# Mutating a nanobody against a spore coat protein

The target is a spore coat protein from Bacillales, or possibly one domain of it: MLLPSTDTGLLTSHLEAHDGLISTVKMHLKEVENPFLHHLLSVKLKTMQSHVSVMLEMIDPDKNDFSEVPPLEELSNSTSSEEKKQKAATEMEIHLALQAKATTQSMAMDNFISALKMKNPEVKTAHVEMALQQMQLLKEVTTFLKENEAEVTPFSNPDEQRKVLEHFRHMRRE

The starting nanobody, numbered sequentially along its chain, is: QVQLVESGGGLVQPGRSLRLSCAASGYTISSGFSAWYRQAPGKQRELVASILVYLGSAYADSVKGRFTISRDNGKNTVYLQMNSLKPEDTAVYYCNVGSGSYWGQGTQVTVSS

Computed backbone of the complex, before any changes:
Amino acid sequence: MLLPSTDTGLLTSHLEAHDGLISTVKMHLKEVENPFLHHLLSVKLKTMQSHVSVMLEMIDPDKNDFSEVPPLEELSNSTSSEEKKQKAATEMEIHLALQAKATTQSMAMDNFISALKMKNPEVKTAHVEMALQQMQLLKEVTTFLKENEAEVTPFSNPDEQRKVLEHFRHMRRE
Amino acid sequence: QVQLVESGGGLVQPGRSLRLSCAASGYTISSGFSAWYRQAPGKQRELVASILVYLGSAYADSVKGRFTISRDNGKNTVYLQMNSLKPEDTAVYYCNVGSGSYWGQGTQVTVSS
Repeated sequence: MLLPSTDTGLLTSHLEAHDGLISTVKMHLKEVENPFLHHLLSVKLKTMQSHVSVMLEMIDPDKNDFSEVPPLEELSNSTSSEEKKQKAATEMEIHLALQAKATTQSMAMDNFISALKMKNPEVKTAHVEMALQQMQLLKEVTTFLKENEAEVTPFSNPDEQRKVLEHFRHMRRE
Repeated sequence: QVQLVESGGGLVQPGRSLRLSCAASGYTISSGFSAWYRQAPGKQRELVASILVYLGSAYADSVKGRFTISRDNGKNTVYLQMNSLKPEDTAVYYCNVGSGSYWGQGTQVTVSS
């Protein structure tokens, strides 16, 4: 199928980003011994590969349709766990997880931004799904960081929240 | 204080099934990672299965298709369903939670004719 030029340009940009990030995650996986981080990054890799596969079908002018984005559960279930020794996460592994957090956030943002700009309705919908999958990966990376004491979530106090509430409460009056 | 209580091990014939349970207290299973490891005599402890919070489960190649890790958040318990058991599955099985921080004391599984 032929695409709007806007959609082709955005797909090209996403494919270029995946080319570099897939290569990087493959390299990181060789250094990871923590089994939970290894599992998480393996799913991230398979997710990026599945998105590339779908995008290559979209941009192929000789195809009339493209595959649905596979659910993350299927990608995780297809992941083999290597028989690694139990190990607490190292400082290096914490840094790799922080990098994965940053790239996952960026990819989710880029997918949502592209979905807003895309003209083909099916390509747009697929990029929303790709963005939602990046958000799920982000939740898991954050869980890994929290479990390793590398993520802090301080709470505001009630007075700060009340000030905001009282200031904007007028919008509910009608 | 985190406590893990493993159960469900035993002696079984090849081809039979067992379900291992790991009940947690002081740690919330639904908010973190869980795993099952095993250690056969004279061998190093090896990862059998793991389950993430959002992304699902992974398995060692030797057990894939036969074993299933799951959890019941209401009972705060992690399970290992072991089907089509083989003599080479004989080991002490350990529950692990909290990204490796907390371990059960182990439950023996013996598969013998």

Every complex described here is a computed model, and every binding outcome is a prediction drawn from it rather than a measurement.

1. The first candidate changes binder Ser57 to Asn and Tyr59 to Phe, both in CDR2. Ser57 grazes target His39, Ser76 and Asn77, while Tyr59 shares a backbone hydrogen bond with target Ser81. The pair is predicted to be neutral, so the starting design remains the template, the best design so far. Asn57 is as loosely engaged as serine was, and Phe59 loses the backbone bond, which suggests that this bond matters little.

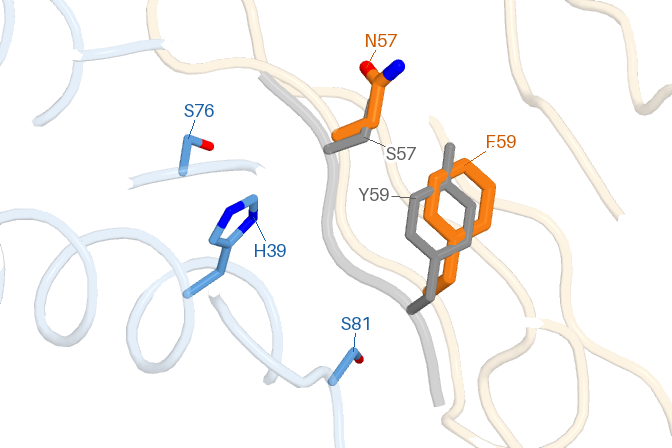
Ser57 to Asn and Tyr59 to Phe, with old side chains in gray, new ones in orange, and target His39, Ser76 and Ser81 in blue. Throughout, dashed lines are the polar contacts of just the one model drawn; the text counts only contacts that most of the models share.

2. Next come Leu52 to Trp and Ala58 to Arg in CDR2. Leu52 rests against target Phe36, His39, Leu40 and Glu140, and Ala58 against His39 and Ser81. This is predicted to be strongly deleterious, and the template stays. The nanobody docks differently, with Trp52 on target Leu72, Leu132, Gln133 and Gln136, and Arg58 forming a salt bridge with Glu73. The original arrangement probably lacks room for so much bulk.

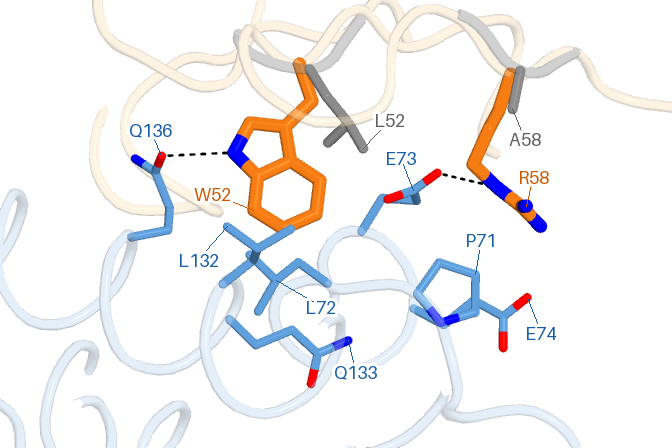
Leu52 to Trp and Ala58 to Arg near target Leu72, Glu73 and Gln136, with the old binder laid onto the new pose.

3. This candidate combines Phe33 to Gly in CDR1 with Tyr54 to Leu in CDR2. Phe33 covers target Phe36, Glu140, Thr143 and Phe144, while Tyr54 lies against Lys139 and Glu140. The mutations are predicted to be strongly deleterious and are dropped. Leu54 still meets target Lys139, but Gly33 hardly reaches Phe36, and binder Ser99 loses its hydrogen bonds to target Glu147. Uncovering the aromatic patch likely contributes.

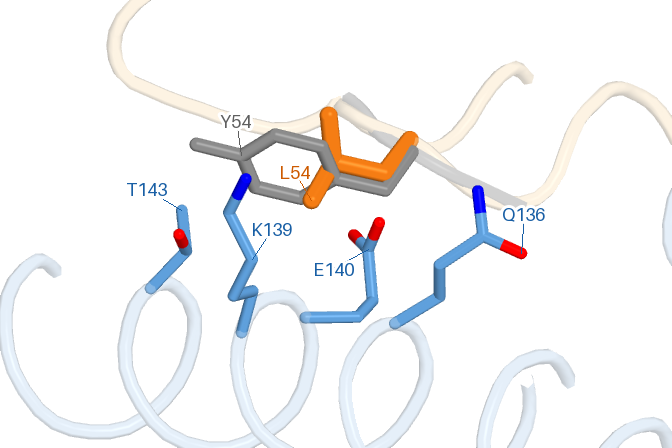
Tyr54 to Leu beside target Gln136, Lys139, Glu140 and Thr143.

4. Ser57 to Tyr and Tyr59 to Gly alter the serine skimming target His39, Ser76 and Asn77 and the tyrosine whose backbone bonds to Ser81. The predicted effect is neutral, leaving the template unchanged. Tyr57 leans on target Asn77, and Gly59 only brushes Ser80 and Ser81. This edge of the interface seems to tolerate very different side chain sizes.

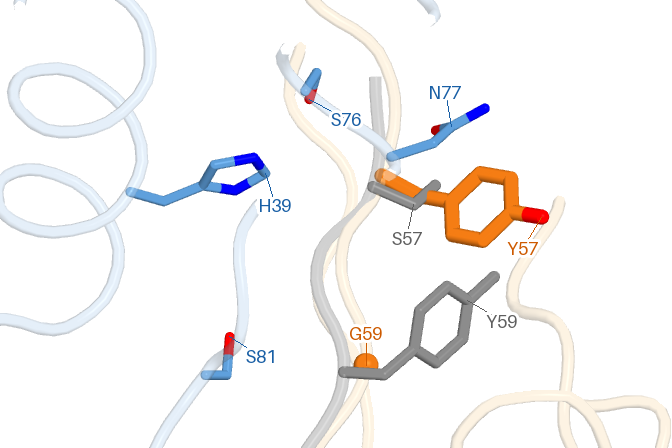
Ser57 to Tyr and Tyr59 to Gly, with target His39, Ser76, Asn77 and Ser81.

5. Two CDR2 neighbors change together, Tyr54 to Phe and Leu55 to Gly. Tyr54 touches target Lys139 and Glu140, and Leu55 sits among Leu40, Val43, Leu72, Leu137 and Glu140. The combination is predicted to be beneficial and becomes the template. Gly55 makes no lasting contact, while Phe54 shifts onto target Val43, Leu72, Glu73, Ser76 and Gln136, keeping its hold on Glu140. Binder Leu47 also gains a backbone hydrogen bond with target Lys84. Glycine may supply the room or flexibility for the ring to take over part of leucine's hydrophobic site.

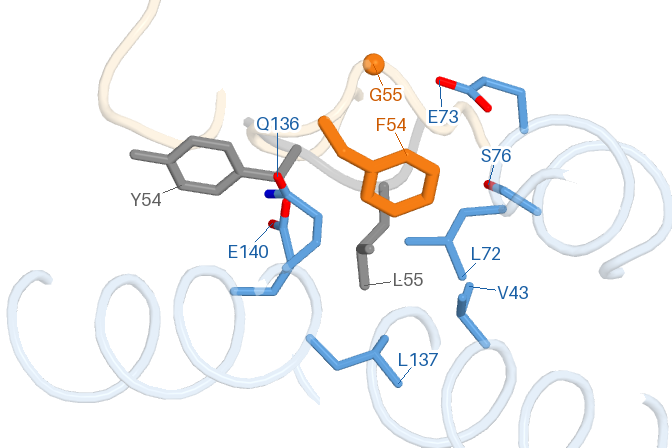
Tyr54 to Phe and Leu55 to Gly among target Val43, Leu72, Gln136, Leu137 and Glu140.

6. Ser57 to Ala in CDR2 is paired with Gly100 to Glu in CDR3. Both old residues make only glancing contact, Ser57 with target His39, Ser76 and Asn77, and Gly100 with Gln86. These mutations are predicted to be beneficial, and both are carried forward. The Ala57 backbone hydrogen-bonds to target Ser76, while Glu100 bonds to Gln86 and rests on Ala88. Binder framework residue Arg45 also pairs its backbone with target Gln86, so a firmer grip on that loop is a plausible explanation.

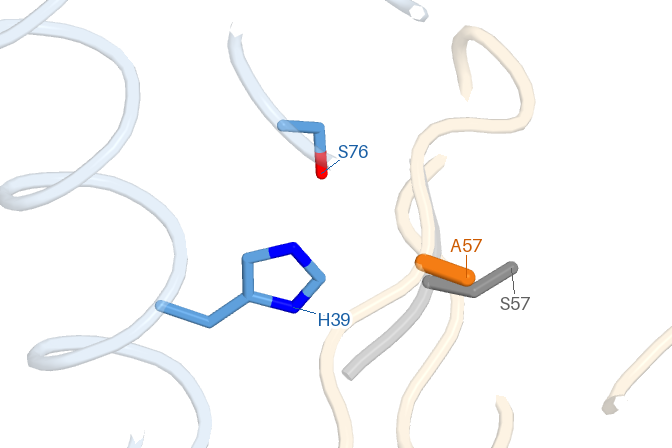
Ser57 to Ala next to target His39 and Ser76.

7. Now the mutations are Phe54 to Asp and Ala58 to Ser. Phe54 occupies the site around target Val43, Leu72, Glu73 and Glu140, and Ala58 touches His39. The result is predicted to be strongly deleterious, so neither is kept. No reliable binding arrangement emerges. Aspartate would remove a hydrophobic ring and put negative charge near the target's glutamates, though the serine may share responsibility.

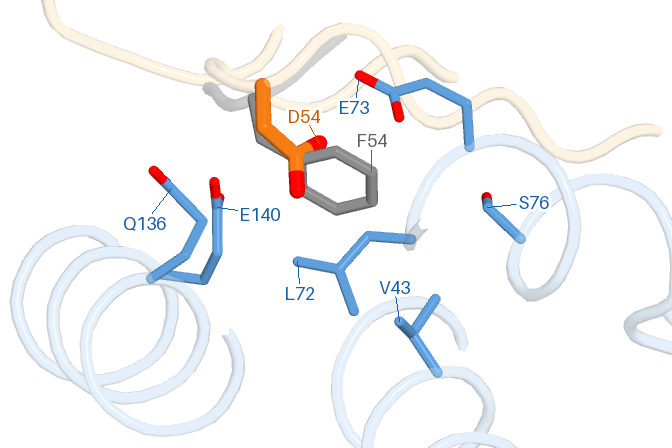
Phe54 to Asp, laid onto the template's pose, with target Val43, Leu72, Glu73 and Glu140.

8. Ser31 to Pro in CDR1 accompanies Leu52 to Glu. Ser31 just reaches target Thr143, and in this template Leu52 contacts His39 and Leu40. Predicted to be strongly deleterious, the pair is discarded. The nanobody's placement is too uncertain to read contacts from. Burying a charge beside target Leu40 could be costly, and proline could distort CDR1.

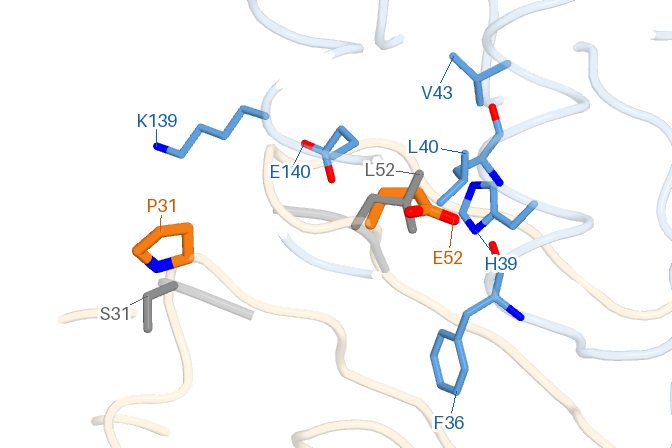
Leu52 to Glu and Ser31 to Pro, overlaid on the template's pose, with target Phe36, His39, Leu40 and Glu140.

9. In CDR1, Gly32 to Arg and Ser34 to Arg replace small residues that lightly touch the target, the first at Thr143 and Glu147 and the second at Phe36. The change is predicted to be strongly deleterious, and the template stands. The model yields no dependable complex. Long, charged side chains on either side of binder Phe33 may crowd it or reshape its loop, even with an acidic target residue nearby.

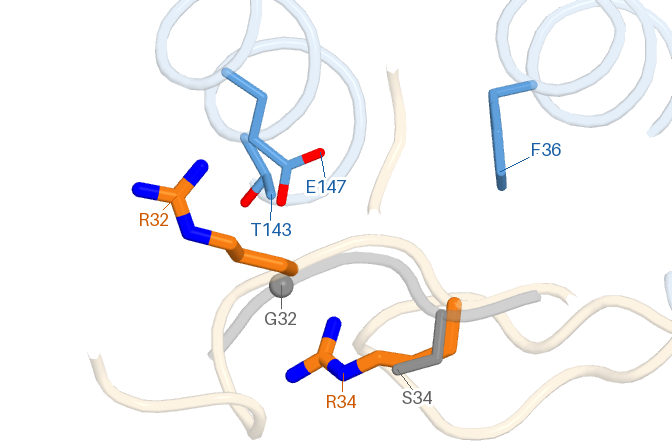
Gly32 to Arg and Ser34 to Arg, with target Phe36, Thr143 and Glu147.

10. The next candidate carries Ala35 to Leu in CDR1 and Leu52 to His. Ala35 sits against target Phe36, and Leu52 against His39 and Leu40. Together they are predicted to be strongly deleterious and are set aside. Without a trustworthy pose, the reasons are tentative: leucine may overfill alanine's space, and histidine may fit poorly where an aliphatic side chain sat.

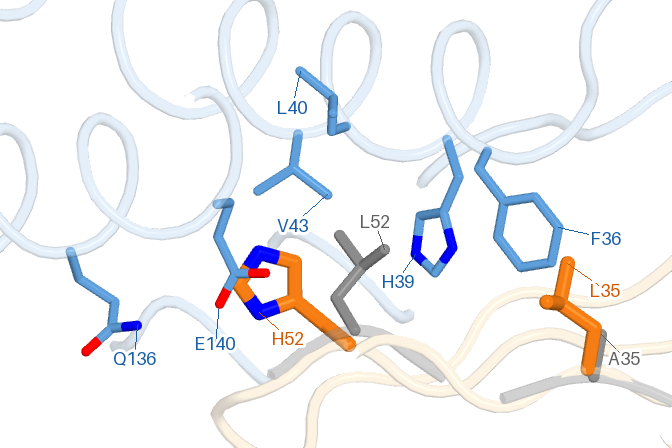
Leu52 to His and Ala35 to Leu, placed on the template's pose, near target Phe36, His39 and Leu40.

11. Ser31 to Gln lengthens the residue grazing target Thr143, while Leu52 to Thr shortens the one lying on His39 and Leu40. The prediction is strongly deleterious, so the template is retained. The complex is again poorly defined. Threonine, being polar and branched close to the backbone, may fail to reproduce leucine's fit, although the glutamine's effect cannot be separated out.

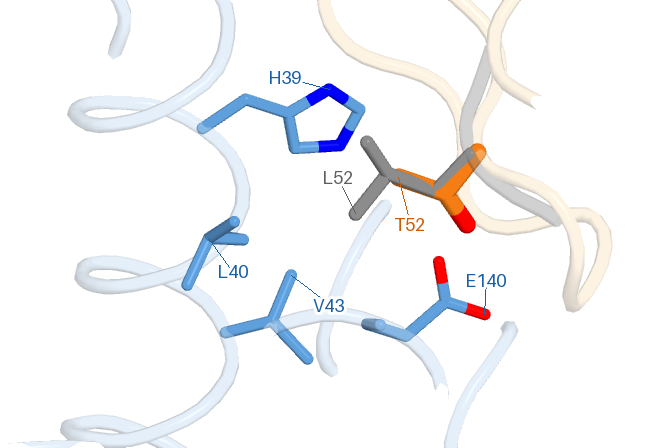
Leu52 to Thr, superimposed on the template's pose, with target His39, Leu40, Val43 and Glu140.

12. Leu52 to Met comes with Ser99 to Asp in CDR3. Leu52 contacts target His39 and Leu40, while Ser99 touches Phe36 and hydrogen-bonds to Glu147. This pair is predicted to be strongly deleterious and is not adopted. No convincing docking is found. Methionine is a fairly conservative replacement, so repulsion between Asp99 and target Glu147 is an appealing explanation. However, every candidate lacking Leu52 has fared badly, always alongside another mutation.

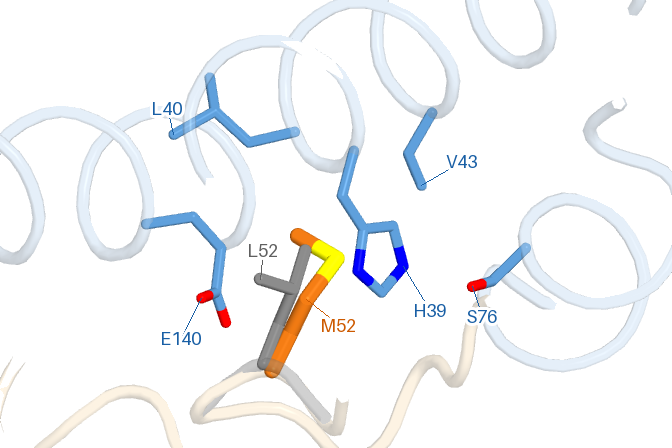
Leu52 to Met, laid onto the template's pose, near target His39, Leu40, Val43 and Ser76.

13. Back in CDR1, the mutations are Gly32 to Ser and Phe33 to Leu. Gly32 skims target Thr143 and Glu147, and Phe33 spans Phe36, Leu40, Glu140, Thr143, Phe144 and Glu147. They are predicted to be beneficial, giving a new template. Ser32 stays peripheral, while Leu33 keeps only target Phe36, Phe144 and Glu147, including the backbone bond to Glu147. The contacts do not explain the gain, but leucine, unlike glycine, appears large enough to cover the aromatic patch.

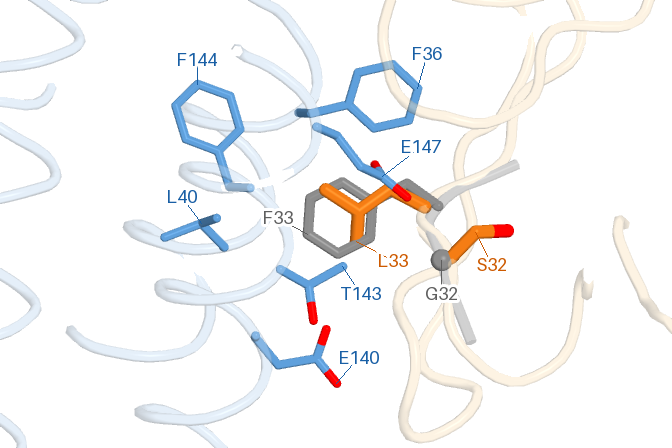
Phe33 to Leu and Gly32 to Ser, with target Phe36, Thr143, Phe144 and Glu147.

14. Phe54 to Tyr adds a hydroxyl to the ring lying on target Val43, Leu72, Glu73 and their neighbors, and Ala57 to Phe enlarges a residue whose backbone bonds to Ser76. This is predicted to be deleterious, and the template holds. Tyr54 hydrogen-bonds to target Ser76 but loses Glu73, while Phe57 rests on Ser76 and Asn77 without the backbone bond. Since tyrosine was tolerated at binder position 57 earlier, bulk alone seems a less likely cause than the lost bond or a hydroxyl in a partly hydrophobic site.

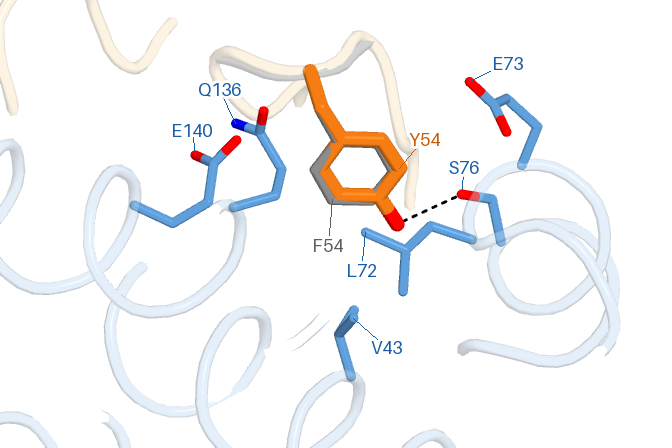
Phe54 to Tyr among target Val43, Leu72, Glu73 and Ser76.

15. Ala57 to Ser restores the original residue, alongside Asn96 to Val in CDR3. Ala57 bonds through its backbone to target Ser76, and Asn96 scarcely contacts Phe36. The outcome is predicted to be neutral, so the template is unchanged. Ser57 keeps the bond and Val96 remains marginal. This hints that alanine itself was not essential to the gain in candidate 6.

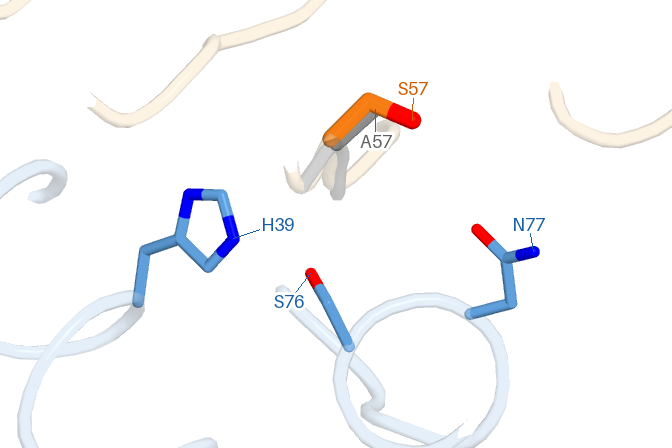
Ala57 to Ser beside target His39, Ser76 and Asn77.

The best design is candidate 13, which is predicted to be far better than the start. It carries Gly32 to Ser, Phe33 to Leu, Tyr54 to Phe, Leu55 to Gly, Ser57 to Ala and Gly100 to Glu.

Its sequence is: QVQLVESGGGLVQPGRSLRLSCAASGYTISSSLSAWYRQAPGKQRELVASILVFGGAAYADSVKGRFTISRDNGKNTVYLQMNSLKPEDTAVYYCNVGSESYWGQGTQVTVSS

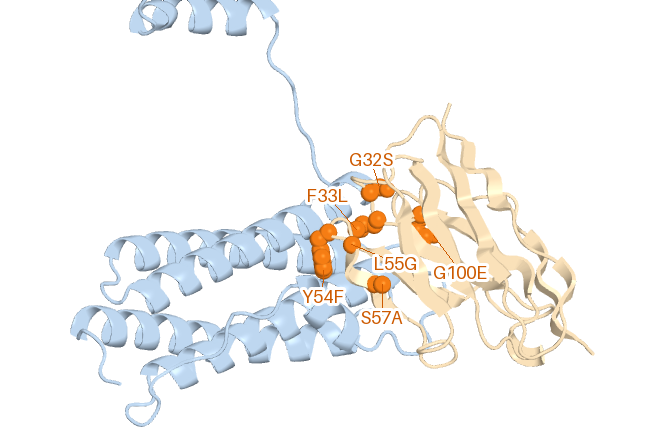
The final complex, with the target in pale blue, the binder in pale orange, and side chains that differ from the start as orange spheres.

The predictions favor well-fitted hydrophobic side chains against this target's helices. Binder Leu33 covers target Phe36 and Phe144, a small Ala35 meets Phe36, and Leu52 lies on His39. Binder Phe54, with glycine beside it, fills the site around target Val43 and Leu72. Polar contacts surround this core: the CDR2 backbone bonds to target Glu140 and Ser76, and binder Tyr27 and Ser99 bond to target Glu147. Binder Glu100 and the backbones of Arg45 and Leu47 hold the target loop around Lys84 and Gln86. Binder positions 57 and 59 appear comparatively forgiving.

On the binder, the predictions disfavor replacing Leu52, stripping position 33 to glycine or flanking it with arginines, enlarging Ala35, and placing aspartate at 54 or 99 near the target's glutamates. Because the mutations all came in pairs, each of these preferences for a single position remains an inference.